Biochemist: How does an antibody grip helices that mix greasy side chains with amides and charges? That is the problem posed by this site on the biofilm development protein YmgB/AriR.

The target: MGIPGQALQNTHETLSQIIGKGIMELHRQGVDIQLGNLLAYLTGEQEKESDEARRFFIDLAIGLLSI

The starting Fv: VH: EVQLVESGGGLVQPGGSLRLSCAASGFTFSVYYMNWVRQAPGKGLEWVGEIQSKVYSYTTHYAESVKGRFTISRDDSKNSLYLQMNSLKTEDTAVYYCARATKLLSSGGYFNLFMSPWGQGTTVTVSS VL: DIVMTQTPLSLSVTPGQPASISCKSSQSLEVKKGKYNLNWVLQKPGQSPQRLIYEVSNRSSGVPDRFSGSGSGTDFTLKISRVEAEDVGVYYCMQMLGPPTFGQGTKLEIK

Predicted starting complex, target first:
Amino acid sequence: MGIPGQALQNTHETLSQIIGKGIMELHRQGVDIQLGNLLAYLTGEQEKESDEARRFFIDLAIGLLSI
Amino acid sequence: EVQLVESGGGLVQPGGSLRLSCAASGFTFSVYYMNWVRQAPGKGLEWVGEIQSKVYSYTTHYAESVKGRFTISRDDSKNSLYLQMNSLKTEDTAVYYCARATKLLSSGGYFNLFMSPWGQGTTVTVSS
Amino acid sequence: DIVMTQTPLSLSVTPGQPASISCKSSQSLEVKKGKYNLNWVLQKPGQSPQRLIYEVSNRSSGVPDRFSGSGSGTDFTLKISRVEAEDVGVYYCMQMLGPPTFGQGTKLEIK
Repeated sequence: MGIPGQALQNTHETLSQIIGKGIMELHRQGVDIQLGNLLAYLTGEQEKESDEARRFFIDLAIGLLSI
Repeated sequence: EVQLVESGGGLVQPGGSLRLSCAASGFTFSVYYMNWVRQAPGKGLEWVGEIQSKVYSYTTHYAESVKGRFTISRDDSKNSLYLQMNSLKTEDTAVYYCARATKLLSSGGYFNLFMSPWGQGTTVTVSS
Repeated sequence: DIVMTQTPLSLSVTPGQPASISCKSSQSLEVKKGKYNLNWVLQKPGQSPQRLIYEVSNRSSGVPDRFSGSGSGTDFTLKISRVEAEDVGVYYCMQMLGPPTFGQGTKLEIK
């Protein structure tokens, strides 16, 4: 997570890509775009994900979207 | 590493009460459904009940065999799942597992459910 | 509740030989057209259960490709192409379409 400005921008871009892909996939599958469905999608994607860095960012996205 | 650890099992007389705990770590506990599953000695697996996540208002469902006697609760701030067992019967003797429920979006626009991971289990013995 | 019936309940297999386990449900496990909620769980000796196969045929991470699942409707099968010593344990089919239910279990032993 280290370097301030660039790391924050890279993290924000990665989270936006993960969340955006999730929304587009819900839409493509004809699933209502609701917080519960997005969280269920993300937890399912994390379960399938083998790359540790990717798993970390998916977990971060889940945490961000949890109230 | 995702981990579930049950505790609180023991020996209790018929008609007694016992409270089981399941400590979760390594994942965002509040977004997952949680389940209790039990296994009587030398027998197969039997679902006990579920508690849904915060976004679904912590709704609970129970197997008919335990309805009215068992209560599932959770404390998301402590990453903990609980099973309060009242009016215990000898038939309730089992190893009790907690298990995390996961939804997977599949082609065709539906969520398919499964349980992963499972805890190590805690033993409850109901005997006079 | 949906009743899950496994056959056989016990299976003794020579190492390297195939094994096949049947699971039949009392009603269709179809969630959507051609998609079923049927999972396989393995409980190795002295261990807690672990997910083996989900959605009929998808192997969980780390599950060898000698394990395969198939089926539709009410009839499902788990196959092991070449049984190894590490495969011993009890295999359960399960569904979460309704209140979760499990088959009786199939104990796999090496002979």

Structural biologist: Every structure and outcome here comes from computed models and their comparison, not from measurement. H: and L: mark the antibody's heavy and light chains, each numbered sequentially; unprefixed residues are the target's.

Biochemist: We begin with H:Gly109→Leu in CDR-H3, where the glycine backbone hydrogen-bonds to Gln29.

Structural biologist: Predicted binding is far weaker, and no reliable pose emerges. The loop may need glycine's small size or flexibility to reach that amide.

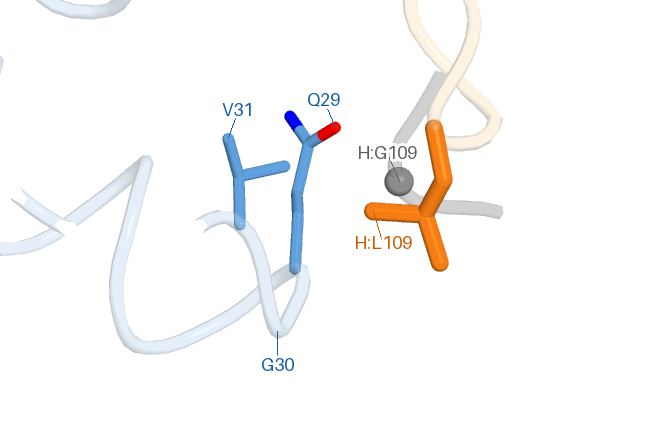
H:Gly109→Leu near Gln29 and Val31, with the old residue gray, the new one orange and target residues blue. Here and below, any dashes link polar atoms that lie close in one sampled model; the text follows the consensus of the predictions, so the two can differ.

Biochemist: What about H:Phe111→Met? The ring rests against Asn37 and Ala40.

Structural biologist: It scores far below the start and cannot be placed confidently. A flexible thioether probably cannot replace a broad, flat ring against this helix.

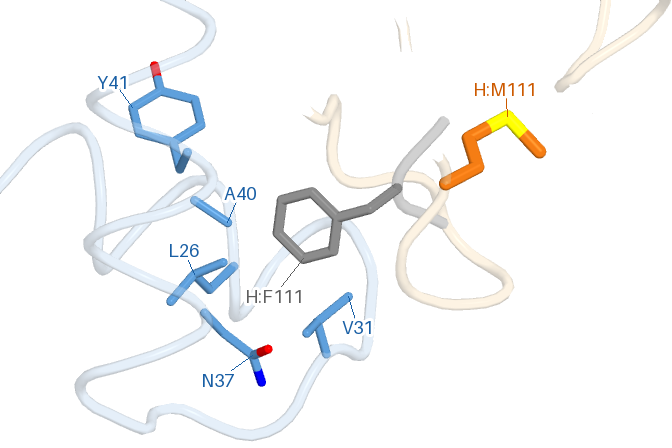
H:Phe111→Met beside Asn37, Ala40 and Tyr41.

Biochemist: Next come H:Lys103→Glu, H:Gly108→Ser, H:Leu113→Met and L:Gly34→Asp. The lysine meets Ala40, the H:Gly108 backbone bonds to Gln29, and the others make no lasting contact.

Structural biologist: The set is predicted to bind far worse. Its pose is uncertain; reversing a charge or crowding the Gln29 bond could be responsible.

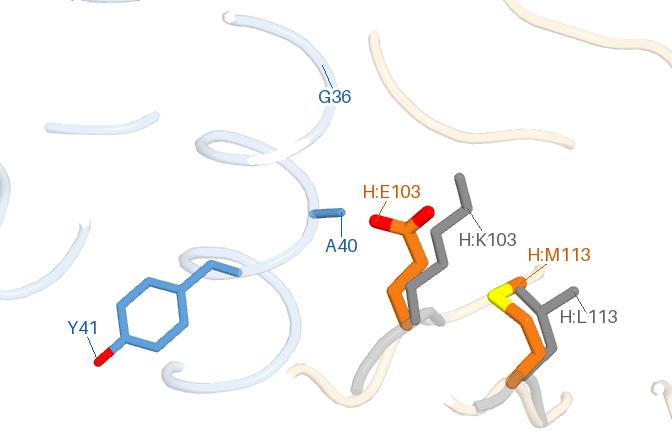
H:Lys103→Glu and H:Leu113→Met, overlaid on the earlier pose, with Gly36, Ala40 and Tyr41.

Biochemist: And H:Ser30→Thr with H:Phe111→Asn? The serine grazes Ser66, while the ring covers Asn37 and Ala40.

Structural biologist: That is a much poorer predicted binder, with no dependable pose. Losing the ring is the likelier cause, given the methionine result.

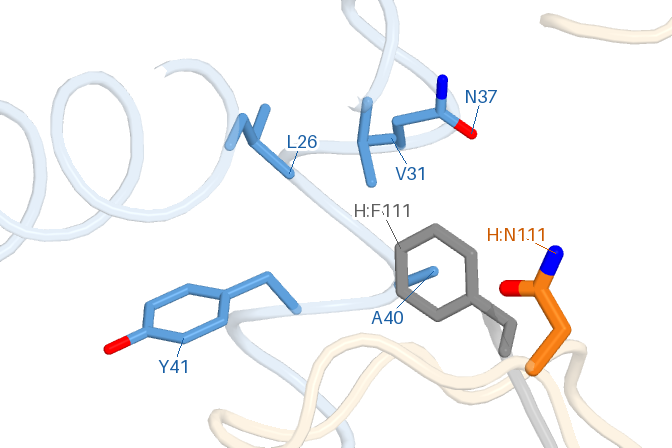
H:Phe111→Asn beside Asn37, Ala40 and Tyr41.

Biochemist: Another round combines H:Tyr32→His, H:Thr102→Gln, H:Lys103→Ile and H:Phe111→Gln. The tyrosine lies on Thr43, the threonine skims Thr43, Gly44 and Glu47, and the other two share Ala40.

Structural biologist: It badly underperforms in silico, leaving the new contacts unclear. The phenylalanine is gone again, though any of the four could contribute.

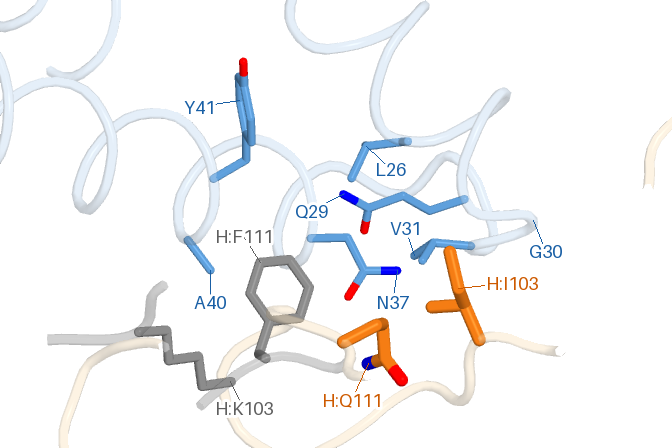
H:Phe111→Gln and H:Lys103→Ile near Asn37, Ala40 and Tyr41.

Biochemist: What of H:Val31→Leu, H:Thr102→Tyr, H:Leu105→Trp and L:Tyr54→Arg? The valine contacts Leu39 and Ile62, and the leucine Gln29 and Tyr41. The threonine skims the helix, and L:Tyr54 brushes Lys48.

Structural biologist: Predicted binding is much weaker, without a convincing pose. Three heavy-chain side chains grow at once, which may overfill the interface.

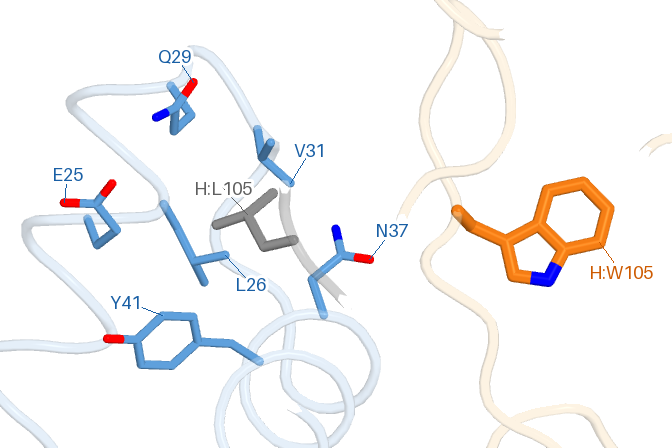
H:Leu105→Trp, overlaid on the earlier pose, near Gln29 and Tyr41.

Biochemist: Then H:Ser30→Asn and H:Leu104→Ile? The serine grazes Ser66, and the leucine sits against Gly44 and Lys48.

Structural biologist: The pair scores above the start and becomes the running best. Both residues keep the same partners, so the contacts don't explain the gain.

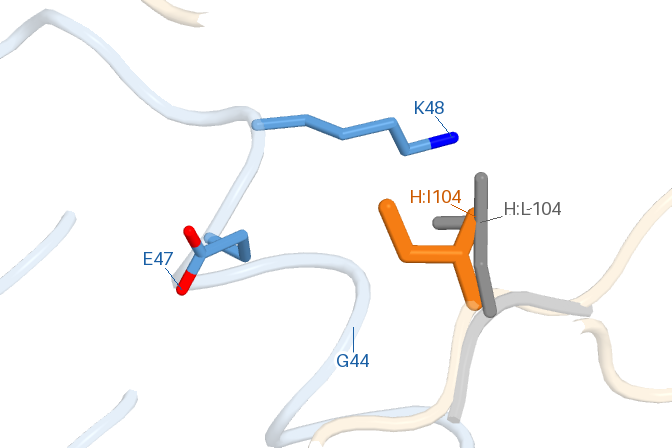
H:Leu104→Ile beside Gly44, Glu47 and Lys48.

Biochemist: On that background, how does H:Leu105→Pro fare, replacing the leucine against Gln29 and Tyr41?

Structural biologist: It is predicted to bind far worse, and its placement is unresolved. Proline probably lacks leucine's reach and may also distort the loop.

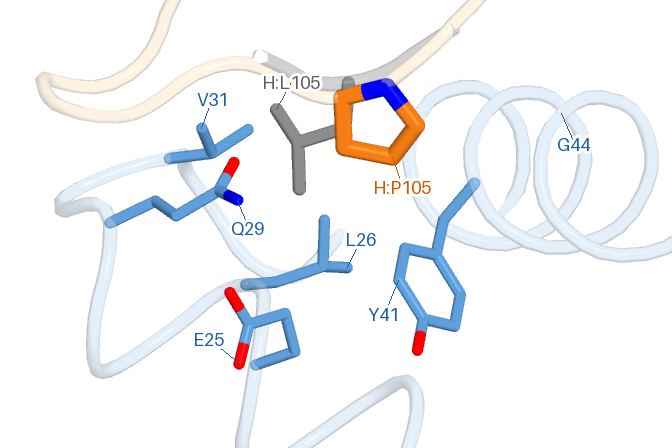
H:Leu105→Pro near Gln29 and Tyr41.

Biochemist: Now H:Tyr33→Asp, H:Tyr56→Asn, H:Ala101→Val and H:Phe114→Tyr. H:Tyr56 brushes Gly36 and Asn37, H:Phe114 leans on Glu47, and the others have no consistent partner.

Structural biologist: This is a better predicted binder, so all four carry forward. H:Tyr114 only grazes Glu47, and the other three make no stable contact. Added contact at these positions cannot explain it; an effect on loop shape is possible.

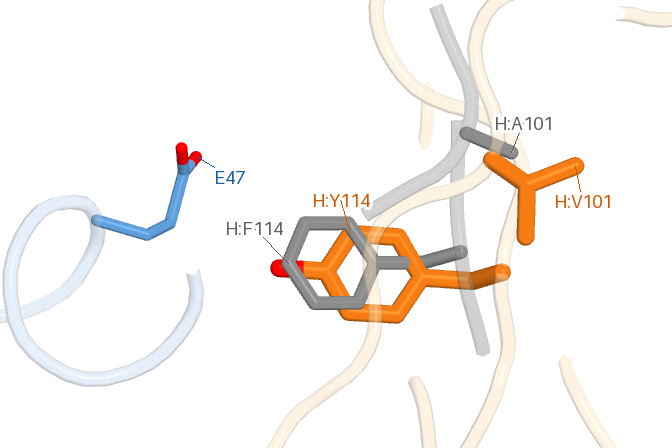
H:Phe114→Tyr and H:Ala101→Val with Glu47.

Biochemist: What about H:Val55→Gln, H:Arg100→His, H:Gly108→Gln and H:Gly109→His? The valine nestles against Leu35, Gly36 and Leu39, the arginine forms a salt bridge with Glu47, and both glycine backbones bond to Gln29.

Structural biologist: The variant scores far below the running best and has no trustworthy pose. Nonpolar packing, charge pairing and backbone bonding may all suffer, and their effects cannot be separated.

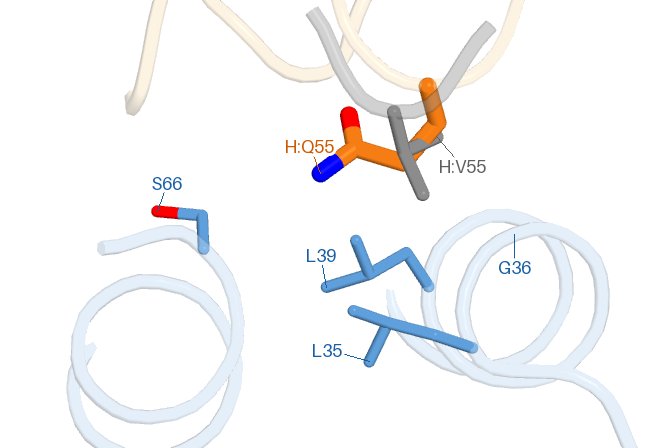
H:Val55→Gln near Leu35, Gly36 and Leu39.

Biochemist: And H:Leu105→His alone, at the contact with Gln29 and Tyr41?

Structural biologist: Predicted binding is far weaker, with the docking uncertain. Together with proline, this suggests that the spot favors leucine's aliphatic shape over a ring.

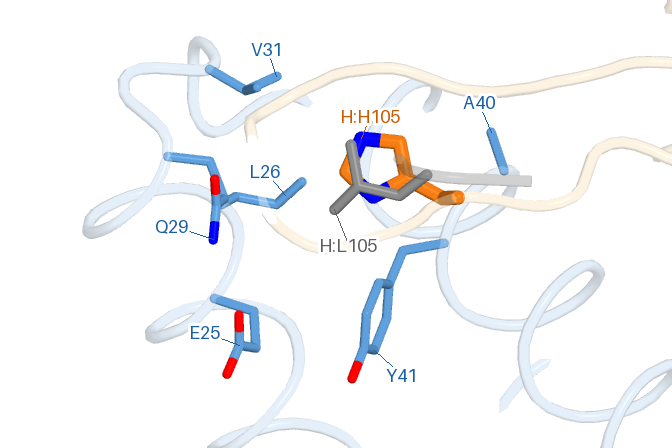
H:Leu105→His near Gln29, Ala40 and Tyr41.

Biochemist: Next is H:Thr102→Gly. In the running best, that threonine rests on Glu47.

Structural biologist: It outperforms that design in silico and is kept. Glycine makes no persistent contact, and a hydrogen bond from H:Thr28 to Asp59 disappears too. The contacts offer no explanation, though the loop might settle more easily without the side chain.

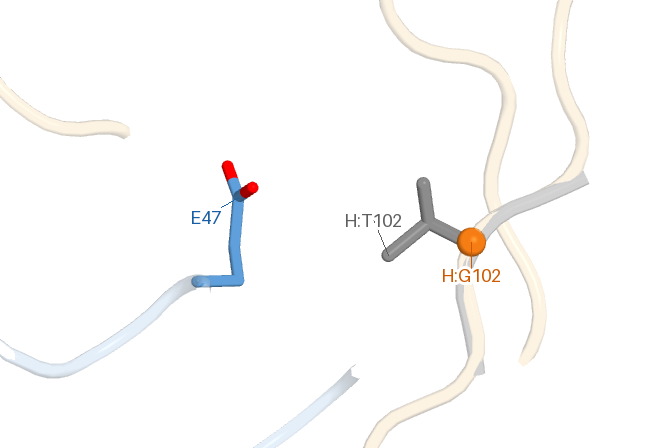
H:Thr102→Gly beside Glu47.

Biochemist: Suppose three reversions, H:Asn56→Tyr, H:Gly102→Thr and H:Ile104→Leu, accompany H:Gly108→Ser. The first two positions lack regular partners, the isoleucine meets Gly44 and Lys48, and H:Gly108 bonds to Gln29.

Structural biologist: The result is a far poorer predicted binder. Tyrosine brushes Gly36 and Asn37, threonine brushes Glu47, and leucine retains only Gly44. Serine grazes Gln29 without the backbone bond, and the salt bridge from L:Arg51 to Glu47 is lost. Those two polar losses plausibly matter, but no substitution is isolated.

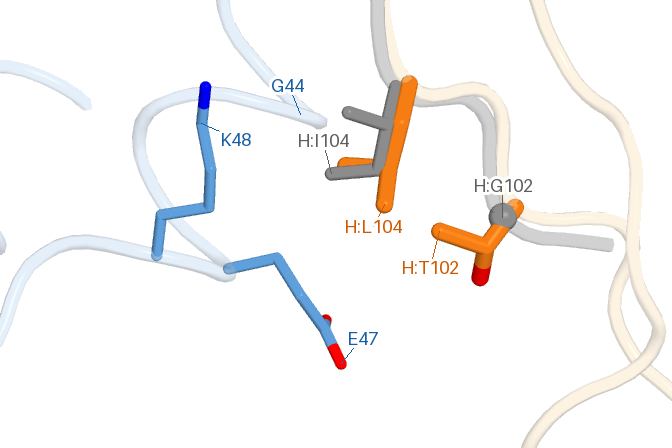
H:Ile104→Leu and H:Gly102→Thr with Gly44, Glu47 and Lys48.

Biochemist: What does H:Lys103→Asn do by itself, where lysine lies against Ala40?

Structural biologist: It scores far below the running best. Asparagine still touches Ala40, so the contacts leave this unexplained. Lysine's length or positive charge may matter.

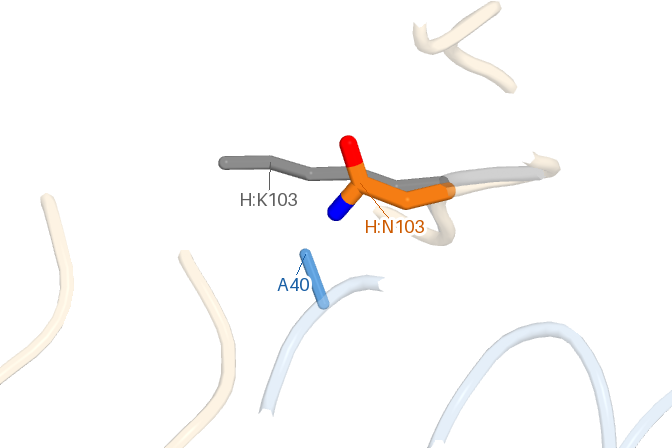
H:Lys103→Asn beside Ala40.

Biochemist: In CDR-H1, how about H:Thr28→Ile and H:Tyr32→Leu? The old residues contact Ile62 and Thr43, respectively.

Structural biologist: They are predicted to bind much worse. Isoleucine reaches Asp59 as well as Ile62, and leucine keeps Thr43, so no partner is lost. Perhaps this partly polar patch prefers the hydroxyls or the aromatic ring.

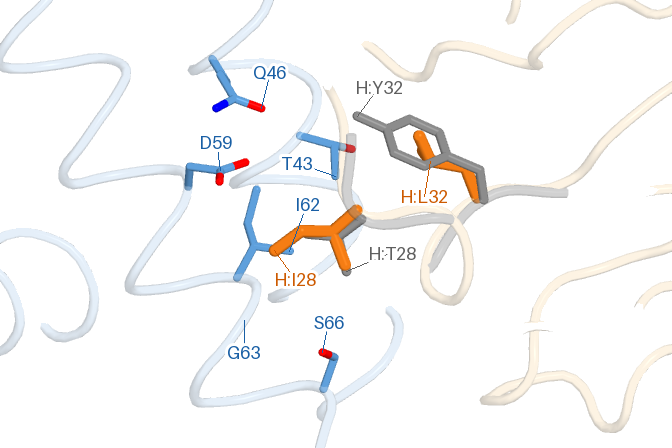
H:Thr28→Ile and H:Tyr32→Leu near Thr43, Asp59 and Ile62.

Biochemist: And H:Lys103→Glu with H:Tyr114→Phe? The lysine sits on Ala40, and the tyrosine grazes Glu47.

Structural biologist: The pair underperforms the running best in silico. Glutamate makes a backbone-to-backbone hydrogen bond with Gly44, and phenylalanine leans on Glu47 again. Losing lysine may outweigh both, consistent with the asparagine result.

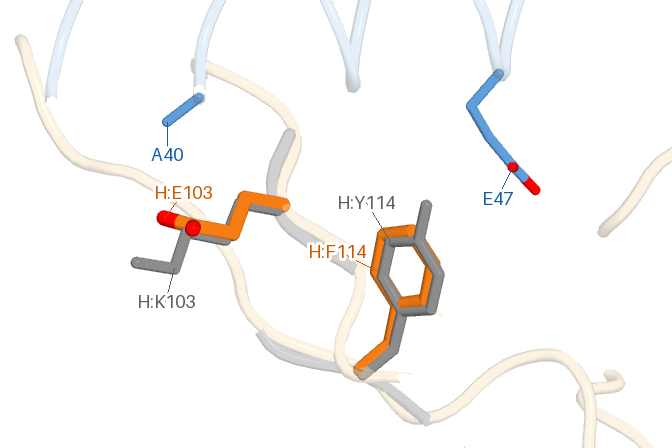
H:Lys103→Glu and H:Tyr114→Phe with Ala40 and Glu47.

Biochemist: Which design comes out best overall?

Structural biologist: The one carrying H:Ser30→Asn, H:Tyr33→Asp, H:Tyr56→Asn, H:Ala101→Val, H:Thr102→Gly, H:Leu104→Ile and H:Phe114→Tyr. Its predicted binding is far stronger than the start's, although confidence in the modelled interface is moderate.

Its sequence: VH: EVQLVESGGGLVQPGGSLRLSCAASGFTFNVYDMNWVRQAPGKGLEWVGEIQSKVNSYTTHYAESVKGRFTISRDDSKNSLYLQMNSLKTEDTAVYYCARVGKILSSGGYFNLYMSPWGQGTTVTVSS VL: DIVMTQTPLSLSVTPGQPASISCKSSQSLEVKKGKYNLNWVLQKPGQSPQRLIYEVSNRSSGVPDRFSGSGSGTDFTLKISRVEAEDVGVYYCMQMLGPPTFGQGTKLEIK

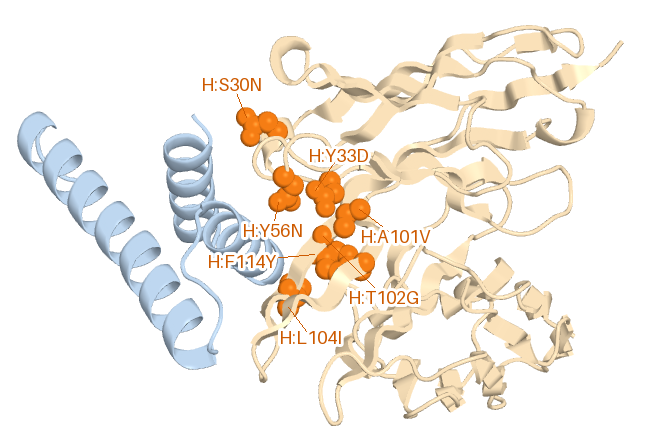
The whole final complex, with the target pale blue, the binder pale orange and side chains that differ from the start as orange spheres.

Biochemist: So what does this target want from a binder?

Structural biologist: The predictions favor a CDR-H3 with aromatic H:Phe111 over Asn37, Ala40 and Tyr41, aliphatic H:Leu105 against Gln29 and Tyr41, long, cationic H:Lys103 by Ala40, and H:Gly109 offering its backbone to Gln29. Single substitutions support each of these.

Less directly, they favor H:Gly108 at Gln29, H:Ile104 on Gly44 and Lys48, and H:Arg100 and L:Arg51 pairing with Glu47. Around these, small nonpolar H:Val31 and H:Val55 cover the patch formed by Leu35, Leu39 and Ile62, while hydroxyl-bearing H:Thr28 and H:Tyr32 meet Ile62 and Thr43.

They disfavor adding side chains to the glycines facing Gln29, removing the H:Phe111 ring, putting a ring at H:Leu105 or replacing H:Lys103. Extra contact is no guarantee of a gain: at H:102, the models prefer glycine to a threonine that touches the target.